Scientist: A glutamate flanked by glycines sits in a loop of our target, a DUF6894 domain-containing protein from Bradyrhizobium. The binder is an antibody Fv.

The target sequence is: MQRYYFPMIHNGRLQPDGEGEMFGSADLASQYGASVARDIGGDPDYDRVSETVVLVFDGEGAEIARHVVQGD

The starting design is: VH: EVQLVESGGGLVQPGGSLRLSCAASGFTVSKYNMSWVRQAPGKGLEWVSLIRRHGGFTYYADSVKGRFTISRDNSKNTLYLQMNSLRAEDTAVYYCARGPKFGFPGNLEVWGQGTLVTVSS VL: DIQMTQSPSSLSASVGDRVTITCQASQDIFDYLNWYQQKPGKAPKLLIYDADSLQTGVPSRFSGSGSGTDFTFTISSLQPEDIATYYCQQVLKSPLTFGQGTKVEIK

Folding the sequences together gives this model.
Amino acid sequence: MQRYYFPMIHNGRLQPDGEGEMFGSADLASQYGASVARDIGGDPDYDRVSETVVLVFDGEGAEIARHVVQGD
Amino acid sequence: EVQLVESGGGLVQPGGSLRLSCAASGFTVSKYNMSWVRQAPGKGLEWVSLIRRHGGFTYYADSVKGRFTISRDNSKNTLYLQMNSLRAEDTAVYYCARGPKFGFPGNLEVWGQGTLVTVSS
Amino acid sequence: DIQMTQSPSSLSASVGDRVTITCQASQDIFDYLNWYQQKPGKAPKLLIYDADSLQTGVPSRFSGSGSGTDFTFTISSLQPEDIATYYCQQVLKSPLTFGQGTKVEIK
Repeated sequence: MQRYYFPMIHNGRLQPDGEGEMFGSADLASQYGASVARDIGGDPDYDRVSETVVLVFDGEGAEIARHVVQGD
Repeated sequence: EVQLVESGGGLVQPGGSLRLSCAASGFTVSKYNMSWVRQAPGKGLEWVSLIRRHGGFTYYADSVKGRFTISRDNSKNTLYLQMNSLRAEDTAVYYCARGPKFGFPGNLEVWGQGTLVTVSS
Repeated sequence: DIQMTQSPSSLSASVGDRVTITCQASQDIFDYLNWYQQKPGKAPKLLIYDADSLQTGVPSRFSGSGSGTDFTFTISSLQPEDIATYYCQQVLKSPLTFGQGTKVEIK
């Protein structure tokens, strides 16, 4: 179990996740990050001209994944 | 129009329980990070709890951890705060507030009117 | 926990005065700081997010600045309707702590 963090880059501005959440593996944390990105892109209120990336960091500050939000 | 309405406050004895409700209209509760914030009479604001939009992960202030539970019922579009083992220091007006749709943590952009909880013997 | 310290705890000023409130974080919070206004008997209202970004519908006489640990909130020309208590809040990580508040009154 390790804490992973899910900051976002939204239209060039970093939005923090200073809290994070515990996952049993990097794969599980990356799957959560991917599901967040899908939820954002599938939301009818998502501004389609927006550029959003969901990042996944481990507890040592290494980027382990990134998920580009794809608008529907 | 976007609105939050808290209810369920009242007078309760120490050691008692209450469940606060926060009915949302004009938006879907499950699409936002949602928080509870309280304010003791004559005092400042104290963040109490948050539930994340995605995954429903919950977070609590140390002063309430283990005693309070935040939850939501998406079919009723309502946020809840279950308060157990109440103490005199829990006396406050309790606000629900809507956080951001995307990201964490965030701006508390929409607030309810508050509901008063008084814990007194 | 990240402690937020506001200064002053209260102030009185005349209509048209420039008012400045400061907020200090116990550790680096970058620009993850909001300012709220709470009028007597009302719920708080968000004025400024990300330290210096004005929320939609908020008058331009309100502004914020700073990063790291030291932040400033300014009312460029105090109006009678600005009587309220103002709070800063760090939004980097839980607990999402507020400052103790600054009560602003008209002389």

What surrounds that glutamate?

Colleague: It is Glu19, in a largely acidic site. Asp17 shares its loop, Asp43, Asp45 and Tyr46 lie in another, and a helix contributes Tyr32, Val36, Asp39 and Ile40. Antibody residues take H: or L: for heavy or light chain, and target residues have no prefix. Numbering is sequential along each chain. All structures and binding effects here are computed, not measured.

Scientist: Would L:L96R, in CDR-L3, count as an affinity-maturing swap?

Colleague: Yes, it is predicted to mature affinity. L:Leu96 has no lasting target contact, whereas the arginine forms a salt bridge with Glu19. L:Ser94 also settles against Glu19, while H:Phe104 shifts away from it toward Phe6 and Met8. Pairing a positive charge with that acid probably explains the gain. This mutant becomes the incumbent, the best design so far and the basis for further swaps.

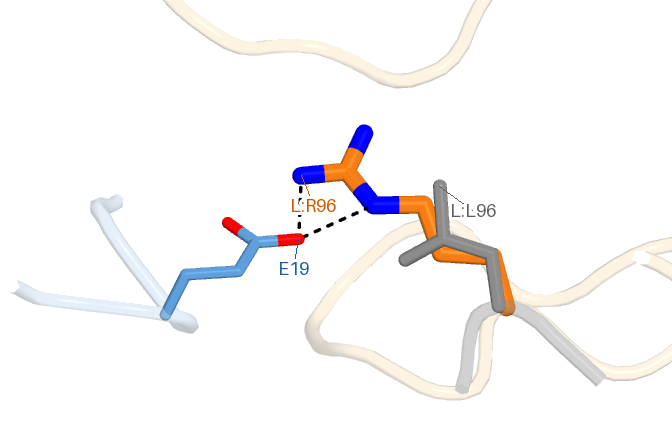
L:L96R beside Glu19, with the old side chain in gray, the new one in orange and the target in blue. Each close-up shows one of several predicted models, with close polar atoms joined by dashes; the discussion ignores those that don't recur across predictions.

Scientist: Would H:Y59N, in CDR-H2, leave the antibody binding any differently from the incumbent?

Colleague: Yes, more weakly in the model. H:Tyr59 rests against Glu19 and hydrogen-bonds to Glu21 and the Gly20 backbone. Asparagine keeps only the Glu19 contact, and H:Phe104 loses Met8. Although polar, asparagine seems too short to replace the tyrosine hydroxyl, so the tyrosine stays.

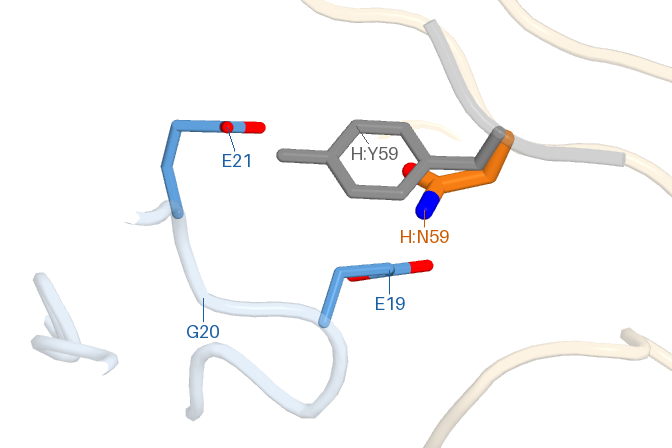
H:Y59N with Glu19, Gly20 and Glu21.

Scientist: Briefly, H:F102S and binding?

Colleague: It is predicted to impair it severely. H:Phe102, in CDR-H3, nestles against Ile40, Asp43 and Tyr46. Serine gives up all of that and merely grazes Met8 and Gln15. The ring likely covers a hydrophobic patch where helix meets loop, which a small polar side chain cannot do. We keep phenylalanine.

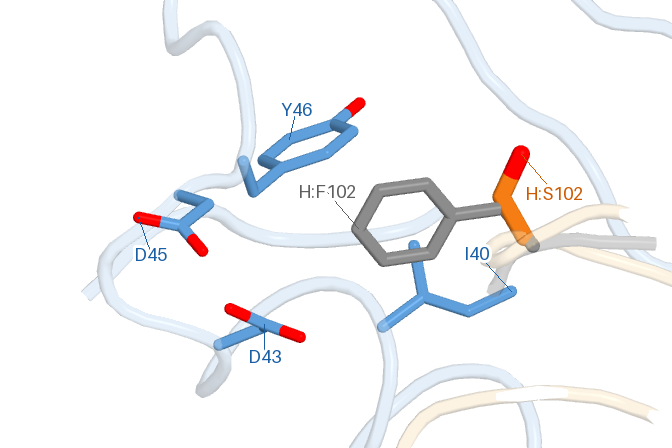
H:F102S with Ile40, Asp43, Asp45 and Tyr46.

Scientist: Does H:K31R, in CDR-H1, mature affinity?

Colleague: No, predicted affinity stays about flat. The lysine only brushes Asp43, while arginine forms salt bridges with Asp43 and Asp45 and lies against Pro44. Those acids already pair with H:Lys101, so another cation may add little. The swap is not carried forward.

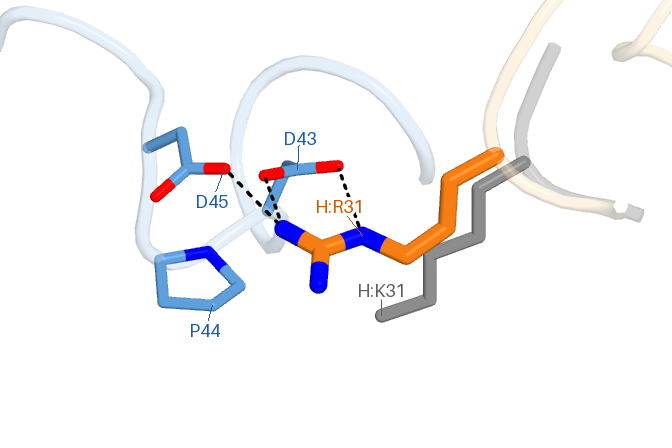
H:K31R with Asp43, Pro44 and Asp45.

Scientist: Would H:R52N change how the antibody binds?

Colleague: Yes, it is expected to bind more weakly. H:Arg52, in CDR-H2, forms salt bridges with Asp17 and Glu19. Asparagine loses them and makes only glancing contact with Tyr32. H:Tyr59 also loses its hydrogen bond to Gly20, and L:Ser94 no longer rests against Glu19. The acidic loop appears to need a long, positive side chain here, so the incumbent stands.

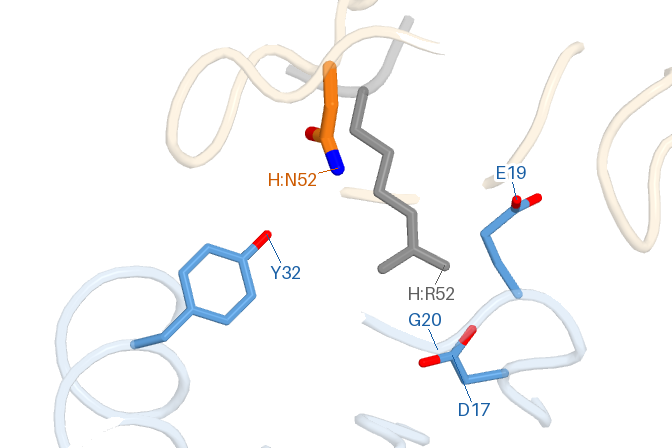
H:R52N with Asp17, Glu19, Gly20 and Tyr32.

Scientist: What does L:L92W do for binding?

Colleague: Essentially nothing, by prediction. Leucine and tryptophan both lie against Pro16 from this CDR-L3 position, and the mutant loses the contact between L:Lys93 and Gly18. The larger ring finds no new partner, which suggests leucine already covers the available surface. Leucine remains.

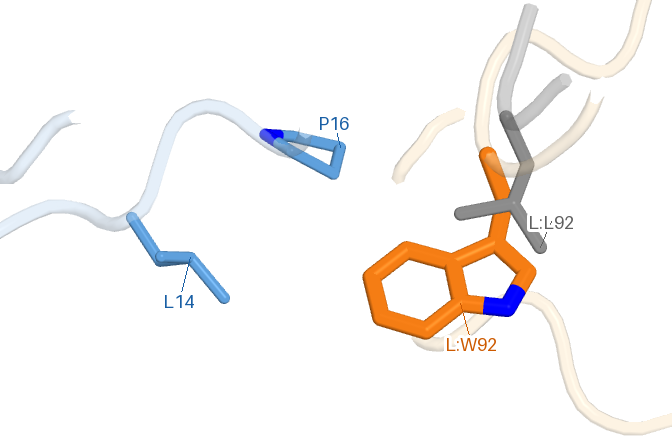
L:L92W with Leu14 and Pro16.

Scientist: Is L:Y32F, in CDR-L1, an affinity-maturing change?

Colleague: No, computed affinity is much the same. L:Tyr32 sits against Pro16 and hydrogen-bonds to the Leu14 backbone. Phenylalanine keeps the ring contact but lacks the hydroxyl. That hydrogen bond seems to be worth little, perhaps because water can replace it. With nothing gained, the tyrosine stays.

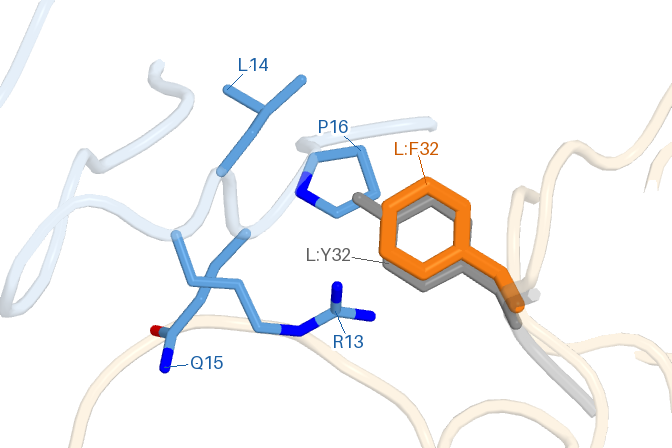
L:Y32F with Arg13, Leu14, Gln15 and Pro16.

Scientist: Would the H:G55D mutant bind any differently?

Colleague: Yes, more weakly, according to the prediction. H:Gly55, in CDR-H2, hardly reaches the target's Tyr32, while aspartate presses against it. That added contact doesn't explain the loss. An extra negative charge may be unwelcome near this acidic surface, or the loop may need glycine's backbone freedom. We retain glycine.

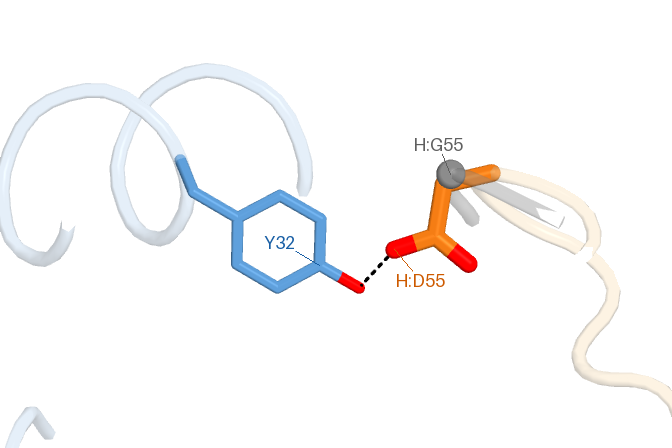
H:G55D beside the target's Tyr32.

Scientist: Briefly, H:R52K and binding?

Colleague: It improves it in the model. Lysine preserves arginine's salt bridges with Asp17 and Glu19 and also fits snugly against Glu19. Meanwhile H:Phe104 leaves Phe6, Met8 and Asp17 for Gln15 and Pro16. Taken with the asparagine mutant, this suggests that the charge matters and that a slimmer cation fits better. This is the new incumbent.

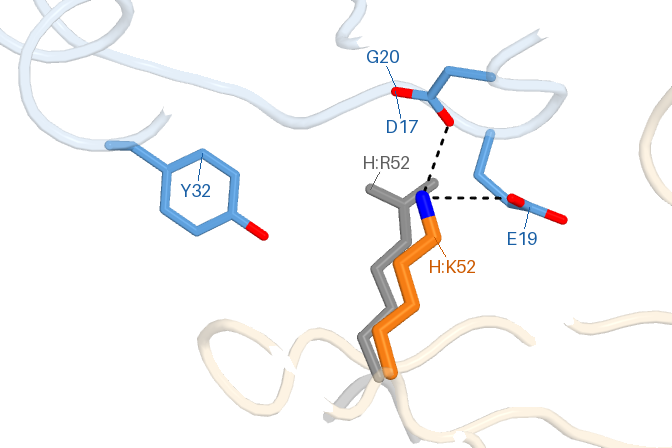
H:R52K with Asp17, Glu19, Gly20 and Tyr32.

Scientist: Would H:P105Y, in CDR-H3, mature affinity?

Colleague: No, it erodes predicted affinity. Neither residue makes a persistent target contact, but the surroundings shift. H:Lys52 trades Asp17 for Glu21, H:Phe104 loses Pro16, and L:Tyr32 loses Arg13, although L:Phe30 gains Pro16 and L:Leu92 gains Gly18. Proline may hold the loop in a shape that positions its neighbors, and it stays.

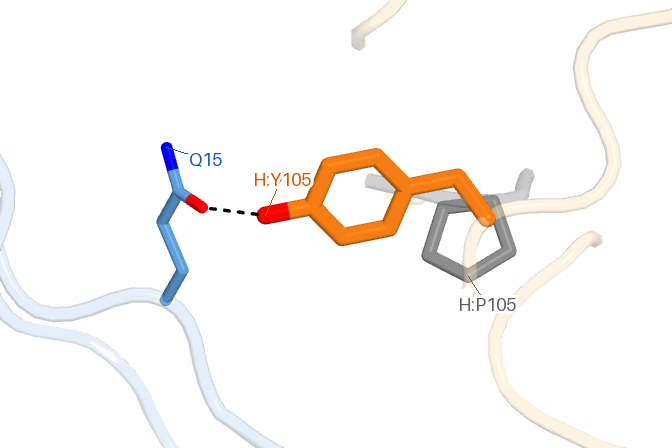
H:P105Y with Gln15.

Scientist: Would H:F104L bind differently from the incumbent?

Colleague: Yes, it is predicted to bind more strongly. Phenylalanine and leucine both lie against Gln15 and Pro16 from this CDR-H3 position, so the contacts don't account for the difference. Possibly the smaller, still hydrophobic leucine fits there more comfortably. This mutant takes over as incumbent.

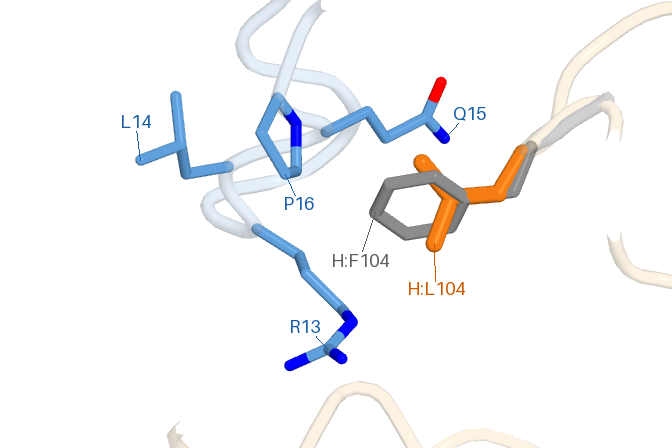
H:F104L with Arg13, Leu14, Gln15 and Pro16.

Scientist: And the effect of H:H54W, in CDR-H2?

Colleague: The model shows almost none. H:His54 touches Val36 and Asp39 and hydrogen-bonds to Asp39, while its backbone bonds to the target's Tyr32. Tryptophan keeps all this and spreads onto Met8, Tyr32 and Ile40. New salt bridges also link H:Lys52 to Glu21 and H:Arg53 to Asp39. Why the broader interface brings no benefit is unclear, and histidine stays.

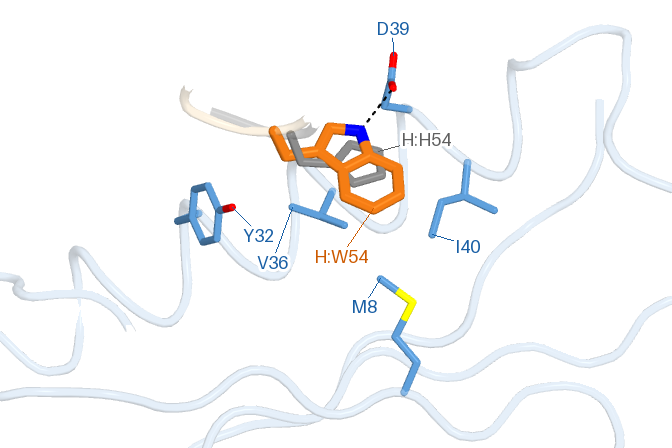
H:H54W with Met8, Tyr32, Val36, Asp39 and Ile40.

Scientist: Is H:F57V, also in CDR-H2, affinity-maturing?

Colleague: No, predicted affinity falls sharply. H:Phe57 lies against Glu21, Phe23 and the target's Tyr32. Valine keeps Glu21 and Tyr32 but misses Phe23. H:Tyr59 also loses its hydrogen bond to Glu21, though L:Ser94 gains one to Glu19. Hydrophobicity alone seems insufficient, and spanning the target's aromatic pair probably takes a large ring. The incumbent holds.

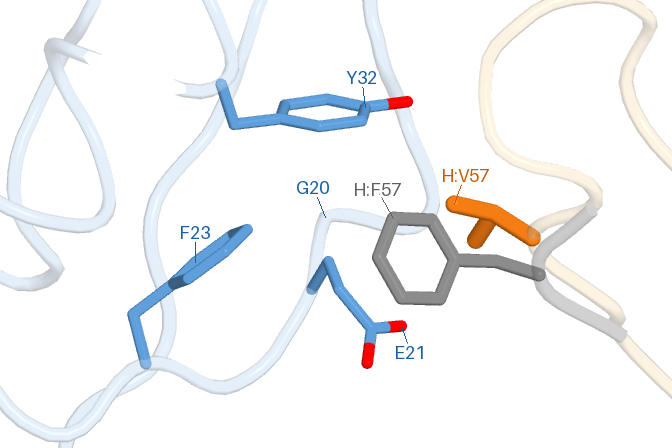
H:F57V with Gly20, Glu21, Phe23 and Tyr32.

Scientist: Would H:L50I alter binding?

Colleague: No, the expected binding is essentially unchanged. H:Leu50, in CDR-H2, touches Glu19, while isoleucine has no regular target contact. H:Lys52 sits less snugly against Glu19, H:Leu104 loses Pro16, and L:Ser94 trades its backbone hydrogen bond with Gly18 for a bond to Glu19. The leucine's contact seems dispensable, but the swap offers no advantage and is left behind.

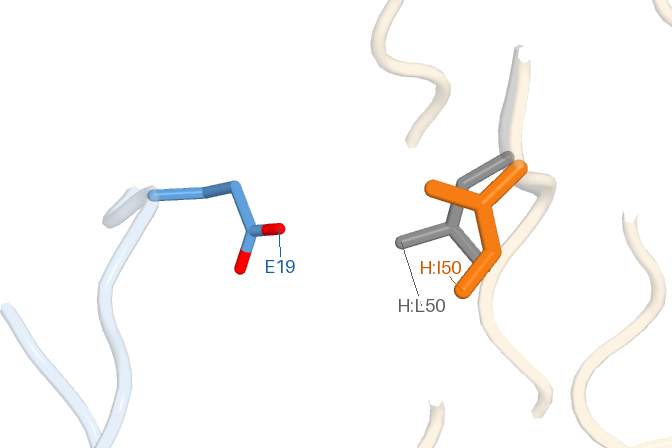
H:L50I beside Glu19.

Scientist: Briefly, H:L104T and binding?

Colleague: It impairs it, as modelled. Leucine lies against Gln15 and Pro16, whereas threonine only skims Gln15. L:Ser94 again trades its Gly18 backbone bond for one to Glu19. Threonine is probably too short and polar to cover this surface, so with phenylalanine also trailing leucine, a medium-sized hydrophobe looks the best fit. Leucine stays.

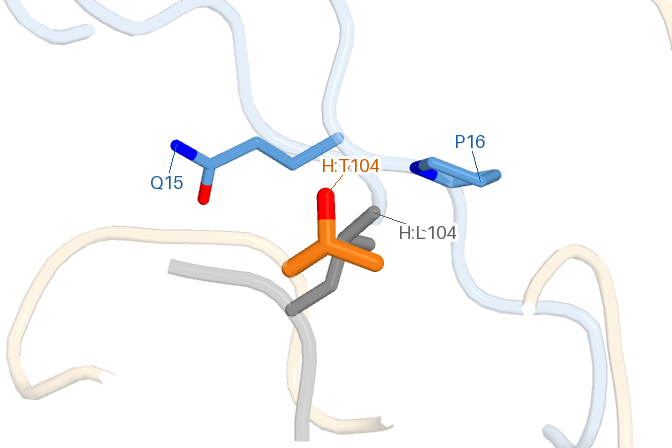
H:L104T with Gln15 and Pro16.

Scientist: Which design comes out best overall?

Colleague: The one carrying L:L96R, H:R52K and H:F104L. It is predicted to bind far better than the starting design, and its interface is modelled with confidence.

Its sequence is: VH: EVQLVESGGGLVQPGGSLRLSCAASGFTVSKYNMSWVRQAPGKGLEWVSLIKRHGGFTYYADSVKGRFTISRDNSKNTLYLQMNSLRAEDTAVYYCARGPKFGLPGNLEVWGQGTLVTVSS VL: DIQMTQSPSSLSASVGDRVTITCQASQDIFDYLNWYQQKPGKAPKLLIYDADSLQTGVPSRFSGSGSGTDFTFTISSLQPEDIATYYCQQVLKSPRTFGQGTKVEIK

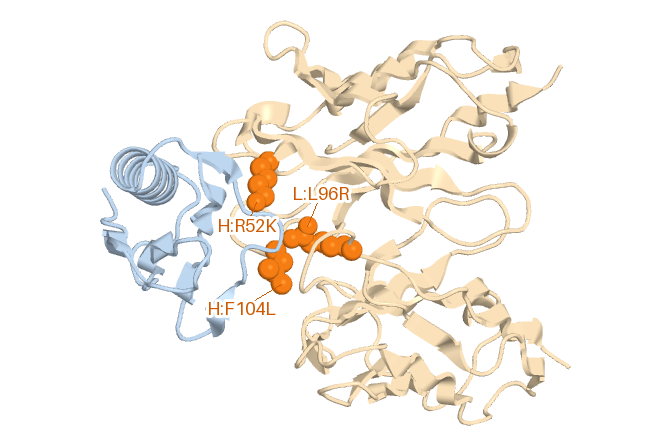
The final complex, with the target in pale blue, the antibody in pale orange and the side chains that differ from the start as orange spheres.

Scientist: So what does this target want from a binder?

Colleague: The predictions favor positive charges at the Asp17 and Glu19 loop, from H:Lys52 and L:Arg96. They favor aromatic rings at H:Phe102, against Ile40 and Tyr46, and at H:Phe57, against Phe23 and Tyr32. H:Tyr59 supplies the reach to hydrogen-bond with Gly20 and Glu21, and leucine suits H:104, beside Gln15 and Pro16.

The model also pairs H:Arg53 with Asp43, H:Lys101 with Asp43 and Asp45, and L:Asp31 and L:Asp50 with Arg13, though no swap tests these positions.

The predictions argue against small replacements for H:Phe57, H:Tyr59 or H:Phe102, losing the charge at H:52, and threonine at H:104. They also favor keeping H:Gly55 over aspartate and H:Pro105 over tyrosine, though these have little or no target contact. Extra contacts at H:31 or H:54, or more bulk at L:92, bring no predicted gain.